The target is a DUF4252 domain-containing protein from Prevotellaceae, or possibly one domain of it, with the sequence: MKRIILTLCMTMIACITAFAQKALFDKYSETDGVSTVYISRNMMRMMGNVRAGNKDISKIASRLDYLKILSCERPSLIPSIKKSAQSIFNQQKYSIVMQVNEGGEHTTIYERHYPNGKNEFTLLAIERNEITIINLLGNISLQDIQGIAGGK

The starting design is a 94-residue minibinder: DEEKEKFRELRNLIIILTIFPALPAAKAYMRNAGDDDDDDDDGLYMDKDALDSLYRKAQRAVERSDNEDLRELYKEIASQYKQFFRFYRRRKRR

The two are predicted to dock like this:
Amino acid sequence: MKRIILTLCMTMIACITAFAQKALFDKYSETDGVSTVYISRNMMRMMGNVRAGNKDISKIASRLDYLKILSCERPSLIPSIKKSAQSIFNQQKYSIVMQVNEGGEHTTIYERHYPNGKNEFTLLAIERNEITIINLLGNISLQDIQGIAGGK
Amino acid sequence: DEEKEKFRELRNLIIILTIFPALPAAKAYMRNAGDDDDDDDDGLYMDKDALDSLYRKAQRAVERSDNEDLRELYKEIASQYKQFFRFYRRRKRR
Repeated sequence: MKRIILTLCMTMIACITAFAQKALFDKYSETDGVSTVYISRNMMRMMGNVRAGNKDISKIASRLDYLKILSCERPSLIPSIKKSAQSIFNQQKYSIVMQVNEGGEHTTIYERHYPNGKNEFTLLAIERNEITIINLLGNISLQDIQGIAGGK
Repeated sequence: DEEKEKFRELRNLIIILTIFPALPAAKAYMRNAGDDDDDDDDGLYMDKDALDSLYRKAQRAVERSDNEDLRELYKEIASQYKQFFRFYRRRKRR
């Protein structure tokens, strides 16, 4: 009895988490001044083999469940988008993989591991006049991403 | 400082990994657009401004990197971006 209740609670928490991330992108996809991209796994499969000099990228891309991009170049919206995204990442137990400041741009990469073995990576880049969020989910690891450059 | 270089490289790789499939998907979407769908989203939504922003980030990443693998990937991306932009203009005229 208690083990079944614990399992149901853990399932409910995971569902709420996924819903919150989706709600962030859905909310802003209709917002004037915000631009988005969403590519599902099915669409990536339908593209077939992408002709590229690096097969690792094609192989890694095929292991994604989706990718999402949000971009806003309206400075008046950046603070609210930043606050919303950071609240979700802090509340949802994402781990910071790296932060870097370069050329007036602050970039943070968040990582989250899911019980089904999938990983999620979110890049949050903030500049004076632009905010960008890149969200990837799939059967990929940080090591897979680092291997794209030939593992040097 | 070495750790910062590793962080910059990881950032650049994620940007490249993202834009690399996004441009061919946008091109394929523009070619096959015309069949509609009320509830059937093809699982694809593409704002050109977001692609332009991502392309600019990829360009900066390559310019800041000594990694030749990234330069080769960027050449492929730049070619696909030019093809997408030509397709976008033609479809907008029609």

The binder's first helix lies along a hydrophobic surface of the target that includes Ile60, Leu67, Ile109, Leu123, Ile134 and Ile145. A short binder strand pairs with the target strand at Thr36 and Tyr38, and the binder's third helix faces an acidic patch around the target's Glu105 and Glu127. All structures and binding changes described here come from computation, with no laboratory measurement. Each mutant is made from, and compared with, the best binder so far, called the working design.

The first mutant combines Leu10Ala and Ala22Val in the first helix. Leu10 rests against the target's Ile109, Leu142 and Ile145, while Ala22 grazes target Ile39. Predicted affinity decreases. Ala10 reaches only target Met98, and Val22 remains at the margin, so the likelier cause is the hydrophobic packing lost with the leucine.

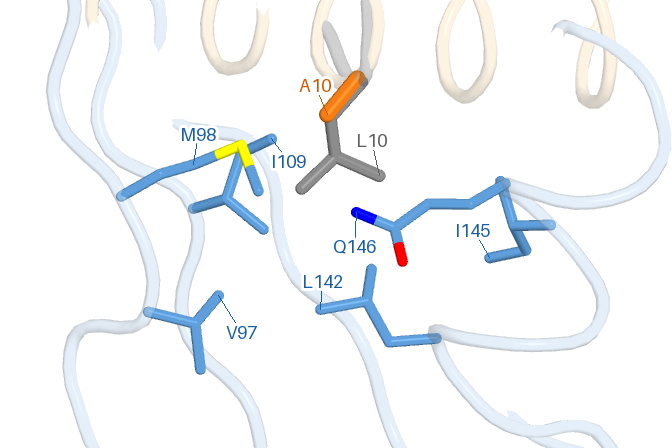
Leu10Ala near target Met98, Ile109, Leu142 and Ile145, with the old side chain gray, the new one orange and target residues blue. In every panel, a dashed line is a polar contact in that particular model; the text follows the consensus of the predictions, so the two can differ.

Thr18Tyr and Ala50Asn replace a threonine lying against the target's Leu67, Ile69 and Ile134 and an alanine against its Ser35 and Thr36. Predicted affinity falls sharply, and the binder can no longer be placed with confidence. Both mutations enlarge small interface residues, so crowding is plausible at either site.

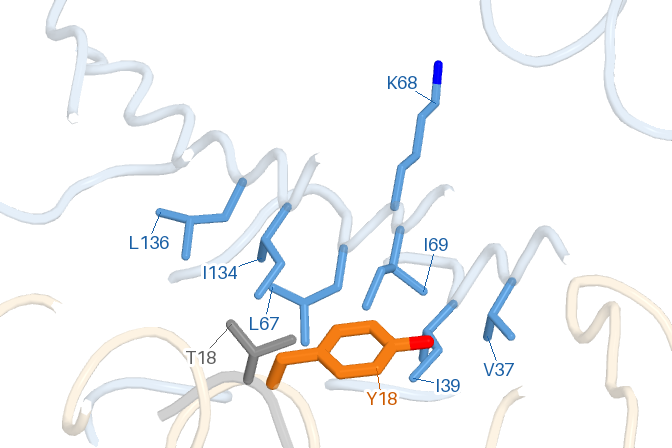
Thr18Tyr beside target Leu67, Ile69 and Ile134.

Pro24Tyr is paired with Leu73Ile. The proline contacts target Val50, and the leucine, in the fourth helix, contacts target Ile57. Predicted affinity is essentially unchanged, and the starting design is kept. Tyr24 adds target Met47, while Ile73 shifts to target Ala52, suggesting that these positions tolerate some variation in nonpolar shape.

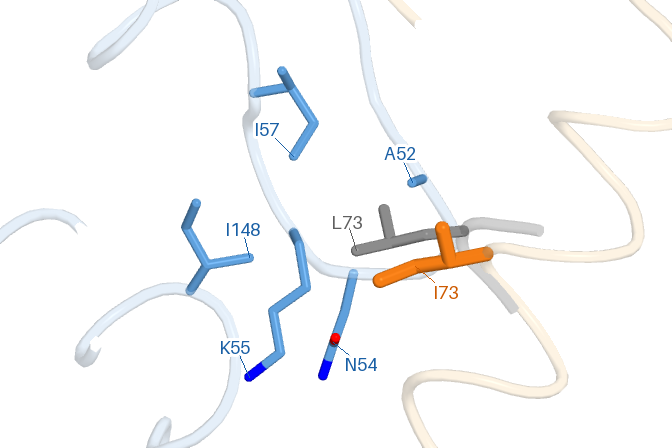
Leu73Ile near target Ala52 and Ile57.

Lys57Gln and Arg60Ile alter the third helix, where both original residues form salt bridges with the target's Glu105 and Glu127. The pair is expected to reduce affinity greatly. Gln57 hydrogen bonds to target Thr132, and Ile60 finds no lasting partner. Removing positive charge opposite the glutamates probably explains the loss, though the two contributions cannot be separated.

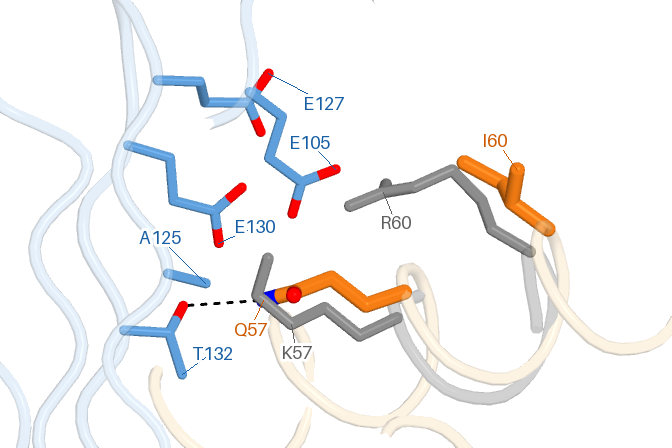
Lys57Gln and Arg60Ile facing target Glu105, Glu127 and Thr132.

In the mutant carrying Gly43Asp and Asp69Asn, the original glycine bonds through its backbone to target Ser40, and the original aspartate brushes target Ala149 and Gly150. Predicted affinity increases, and this becomes the working design. Asp43 keeps the backbone bonds and adds packing and a side-chain hydrogen bond to Ser40, which may secure the start of the binder strand. Asn69 stays peripheral, but a contribution from removing its charge cannot be excluded.

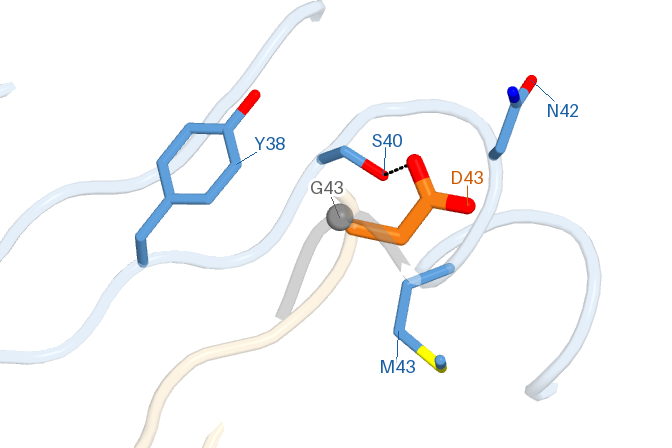
Gly43Asp beside target Tyr38, Ser40 and Met43.

Phe7Met and Thr18Ile change the side chains facing, respectively, the target's Met98 and its Leu67, Ile69 and Ile134. There is a large drop in predicted affinity. Both new residues keep the old partners, so their own contacts do not explain it. Binder Ile14 loses target Ile145, however, and binder Leu17 loses target Ile60 and Ala61, hinting that the helix sits less well.

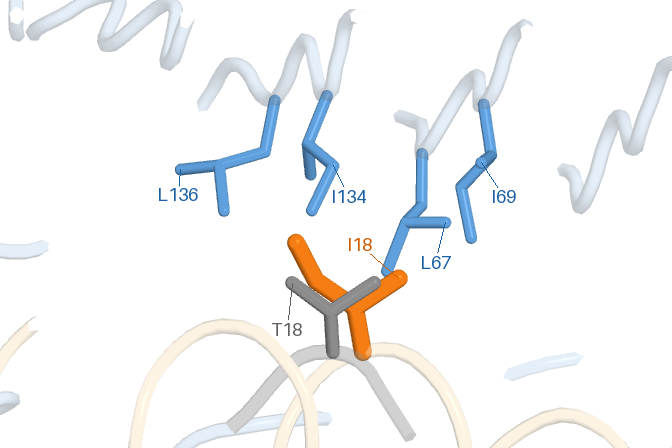
Thr18Ile among target Leu67, Ile69 and Ile134.

Leu10Pro and Ile14Asp lie a turn apart. Leu10 contacts the target's Ile109 and Leu142, and Ile14 its Ile109, Leu123 and Ile145. These mutations are expected to hurt badly, and no reliable complex emerges. Proline disrupts helices and aspartate is costly to bury among hydrocarbon side chains, so either could be responsible.

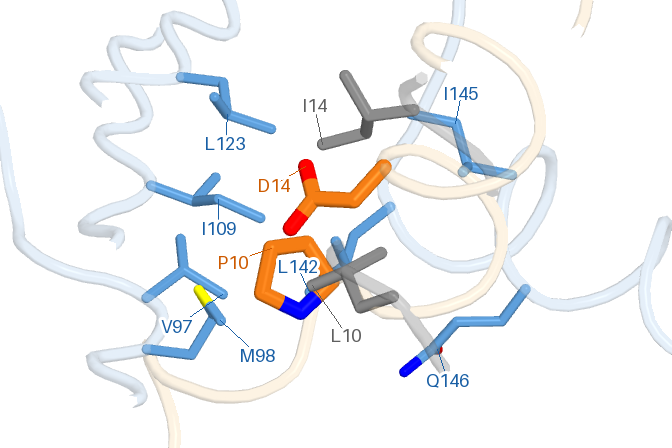
Leu10Pro and Ile14Asp, laid onto the earlier design's pose, near target Ile109, Leu123, Leu142 and Ile145.

The next mutant contains Leu54Glu and Arg64Leu. Leu54 leans on target Ile134, and Arg64 forms a salt bridge with target Glu102. Predicted affinity falls steeply, leaving the binding arrangement uncertain. The mutant puts a carboxylate at a hydrophobic contact and removes a charge that complements the target, and both are plausible costs.

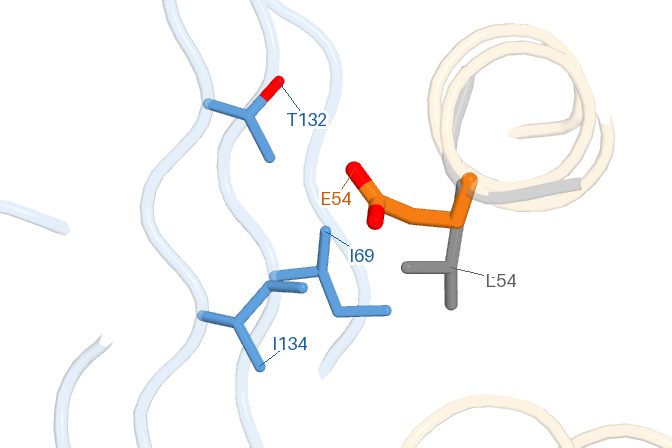
Leu54Glu near target Ile69, Thr132 and Ile134.

Ala25Lys and Asp47Tyr affect an alanine against target Ile39 and an aspartate just past the binder strand, which touches target Ser35 and bonds to the backbone of target Thr36. The result is a large decrease in predicted affinity. Lys25 meets target Met43 instead, and Tyr47 lies on target Val37 without the Thr36 bonds. Binder Asp43 also loses a backbone bond to target Ser40, suggesting that the strand pairing loosens at both ends.

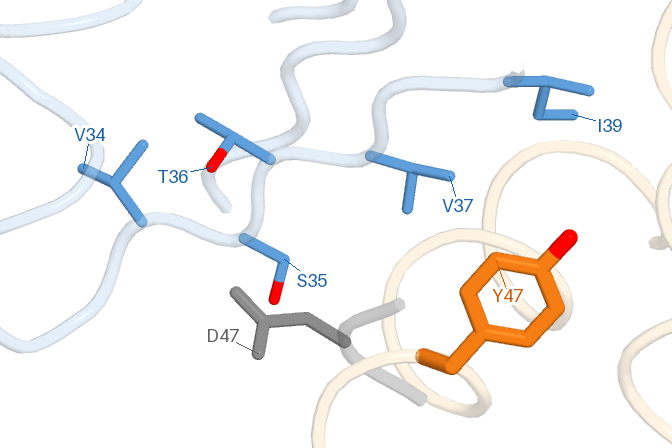
Asp47Tyr beside target Ser35, Thr36 and Val37.

Asp47Glu changes the same partner of target Ser35 and Thr36, while Arg64Ala alters the arginine paired with target Glu102. Predicted affinity holds about level, and neither mutation is retained. Glu47 preserves the bonds to Thr36 and adds one to its side chain, whereas Ala64 makes no persistent contact. Unless the effects cancel, the Arg64 salt bridge is dispensable, which points to Leu54Glu as the costlier change in that earlier pair.

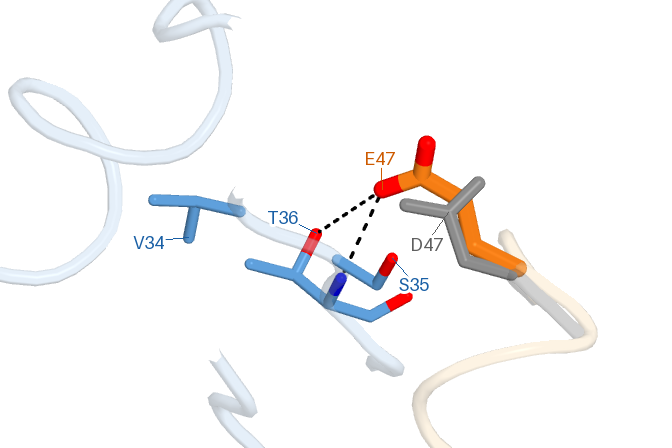
Asp47Glu beside target Ser35 and Thr36.

Ile15Thr accompanies Lys57Arg. Ile15 only skims the target's Leu123 and Ile134, while Lys57 bridges its Glu105 and Glu127 and rests on its Thr132. Together they are expected to reduce affinity substantially. Arg57 keeps the salt bridges but leaves Thr132, and neighbouring binder Arg56 loses target Glu130. Thr15 retains the same light contacts. Charge alone may not suffice at position 57, or the more polar threonine may unsettle the first helix.

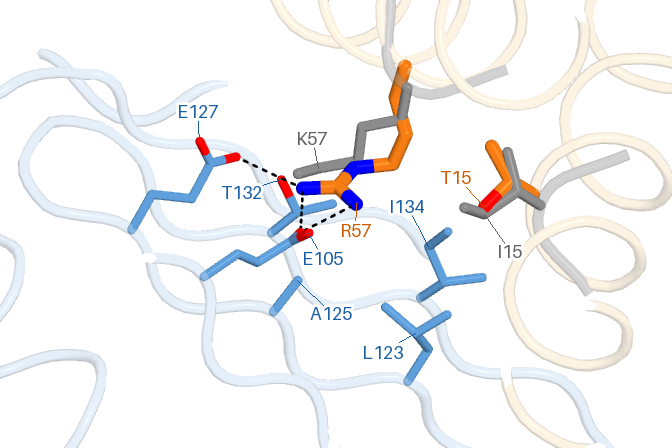
Lys57Arg and Ile15Thr near target Glu105, Leu123, Glu127, Thr132 and Ile134.

Asp47Thr and Arg60His replace the aspartate bonded to target Thr36 and the arginine bridging target Glu105 and Glu127. Predicted affinity decreases markedly. Thr47 merely grazes target Thr36 and Val37, and His60, shorter and mostly uncharged, engages nothing consistently. Two polar anchors disappear together, and either loss could account for the result.

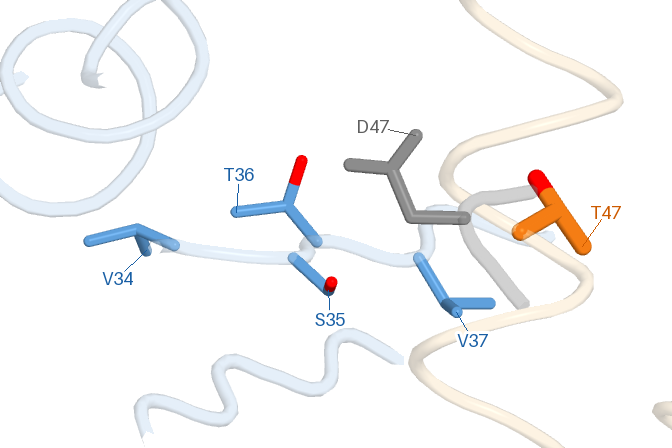
Asp47Thr beside target Ser35, Thr36 and Val37.

With Phe7Asp and Ala50Phe, the positions changed are those against target Met98 and against target Ser35 and Thr36. The combination is expected to hurt. Phe50 spreads across the target's Ser35, Val37, Ile69 and Ser71, while Asp7 sets a charge beside Met98. Binder Ile14 and Leu17 again lose hydrophobic partners, so any benefit from the new ring seems outweighed by poorer seating of the first helix.

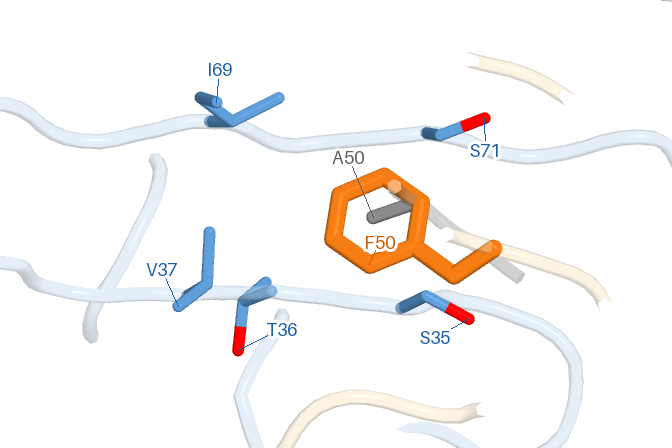
Ala50Phe among target Ser35, Val37, Ile69 and Ser71.

Pro24Ala is combined with Tyr45His. Pro24 touches target Val50, while Tyr45, in the strand, rests on target Thr36 and pairs with the backbone of target Tyr38. Predicted affinity rises, and both mutations enter the working design. His45 keeps those contacts and adds a hydrogen bond to Thr36. Ala24 meets target Met47, and binder Pro21 takes over Val50. The added bond, a more relaxed helix, or both may underlie the gain.

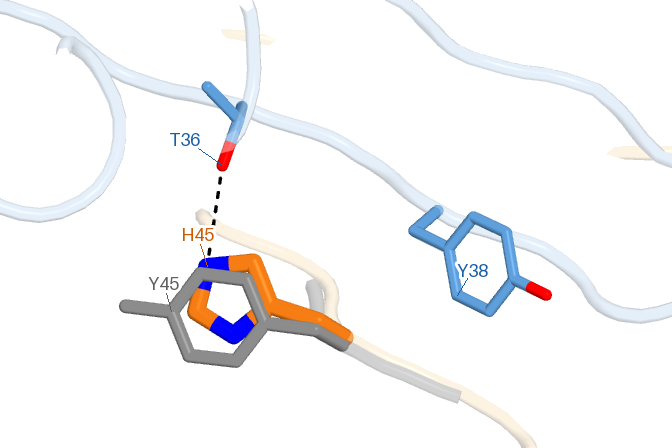
Tyr45His beside target Thr36 and Tyr38.

Asp47Asn and Ala50Glu change neighbours that both contact the target's Ser35 and Thr36, the aspartate through hydrogen bonds as well. Predicted affinity falls a long way. Glu50 bonds to the Thr36 backbone, but Asn47 disengages, and the first helix loses contacts with target Ile145 and Ile148. The longer residue at 50 may displace its neighbour, or position 47 may need a carboxylate.

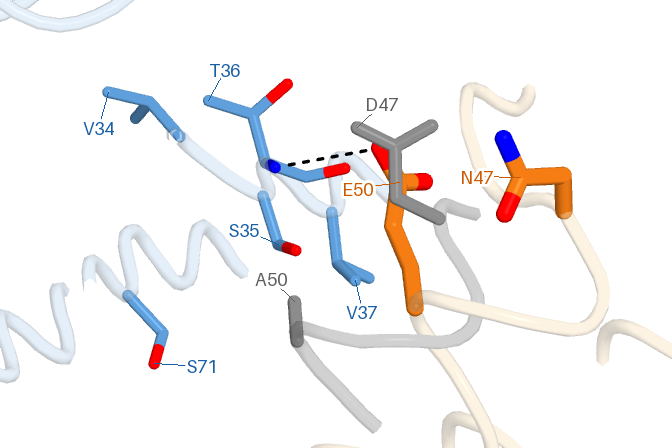
Ala50Glu and Asp47Asn near target Ser35, Thr36 and Val37.

Phe7Tyr and Ile14Leu revisit the ring against target Met98 and the isoleucine against target Ile109, Leu123 and Ile145. No appreciable change in affinity is predicted, so the working design stands. Tyr7 still meets Met98, and Leu14 keeps Ile109 and Leu123 while losing Ile145. Preserving the aromatic and hydrophobic character of these positions appears sufficient.

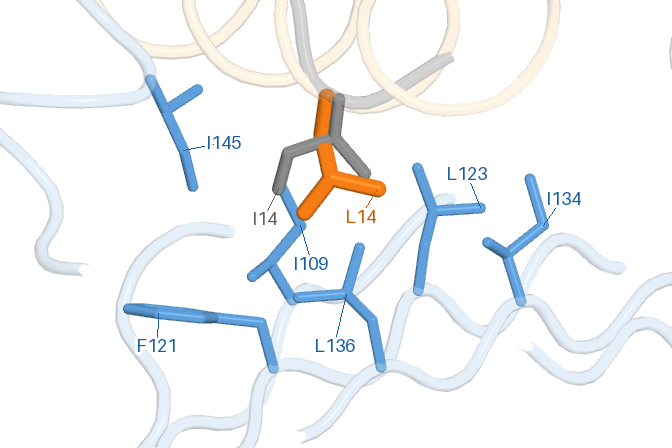
Ile14Leu among target Ile109, Leu123 and Ile145.

Ile14Phe changes that same contact with target Ile109, Leu123 and Ile145, and Ala61Tyr replaces a third-helix alanine with no regular partner. The mutant is expected to enhance affinity and is adopted. Phe14 gives up Ile145 but lies across the target's Ile109, Phe121, Thr122, Leu123, Ile134 and Leu136, apparently filling space that isoleucine leaves open. Tyr61 rests against target Glu102 and Glu105 and hydrogen bonds to the latter. Either may contribute, despite the loss of the salt bridge between binder Lys57 and target Glu127.

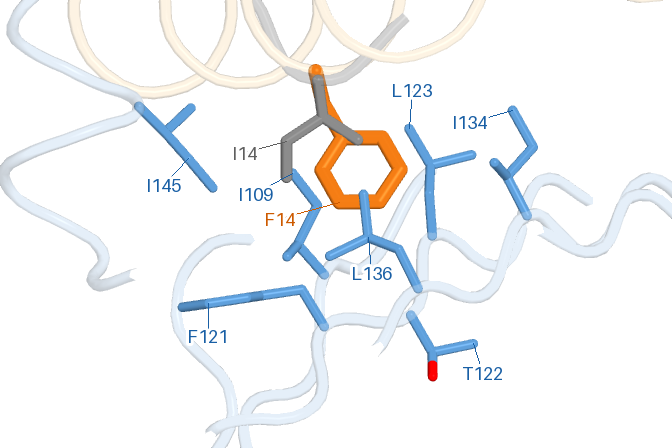
Ile14Phe among target Ile109, Phe121, Leu123, Ile134 and Leu136.

The best design overall therefore carries Ile14Phe, Pro24Ala, Gly43Asp, Tyr45His, Ala61Tyr and Asp69Asn. Its interface is modelled with confidence, and its predicted affinity is far above that of the starting design. Its sequence is: DEEKEKFRELRNLFIILTIFPALAAAKAYMRNAGDDDDDDDDDLHMDKDALDSLYRKAQRYVERSDNENLRELYKEIASQYKQFFRFYRRRKRR

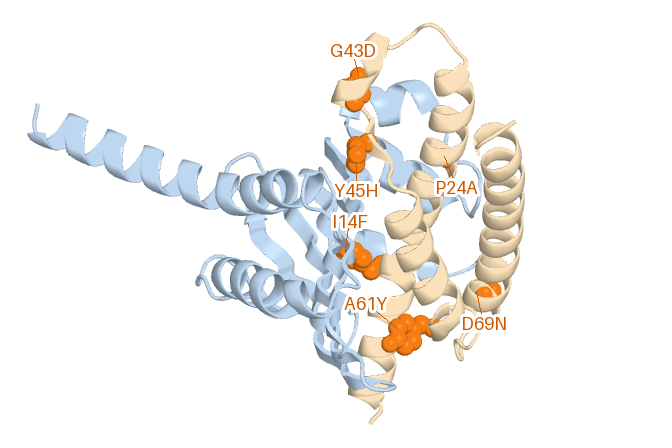
The final complex, with the target pale blue, the binder pale orange and side chains that differ from the start as orange spheres.

Because every mutation came paired with another, preferences at single positions remain inferences. Against this target, the predictions favor a hydrophobic face on the binder's first helix, with an aromatic residue at 7, leucines at 10, 13 and 17, phenylalanine at 14 and a compact threonine at 18. Along the target strand they favor intact backbone pairing, hydrogen-bonding side chains such as Asp43 and His45, an acidic residue at 47 and a small one at 50. Opposite the target's glutamates they favor Lys57 and Arg60, supplemented by Tyr61, while positions 24, 64 and 73 appear more permissive. The changes to avoid are charge or proline within the hydrophobic face, charge at Leu54, extra bulk at 18, 25 or 50, and any substitution that gives up the backbone pairing with target Thr36 or the positive charge facing target Glu105 and Glu127.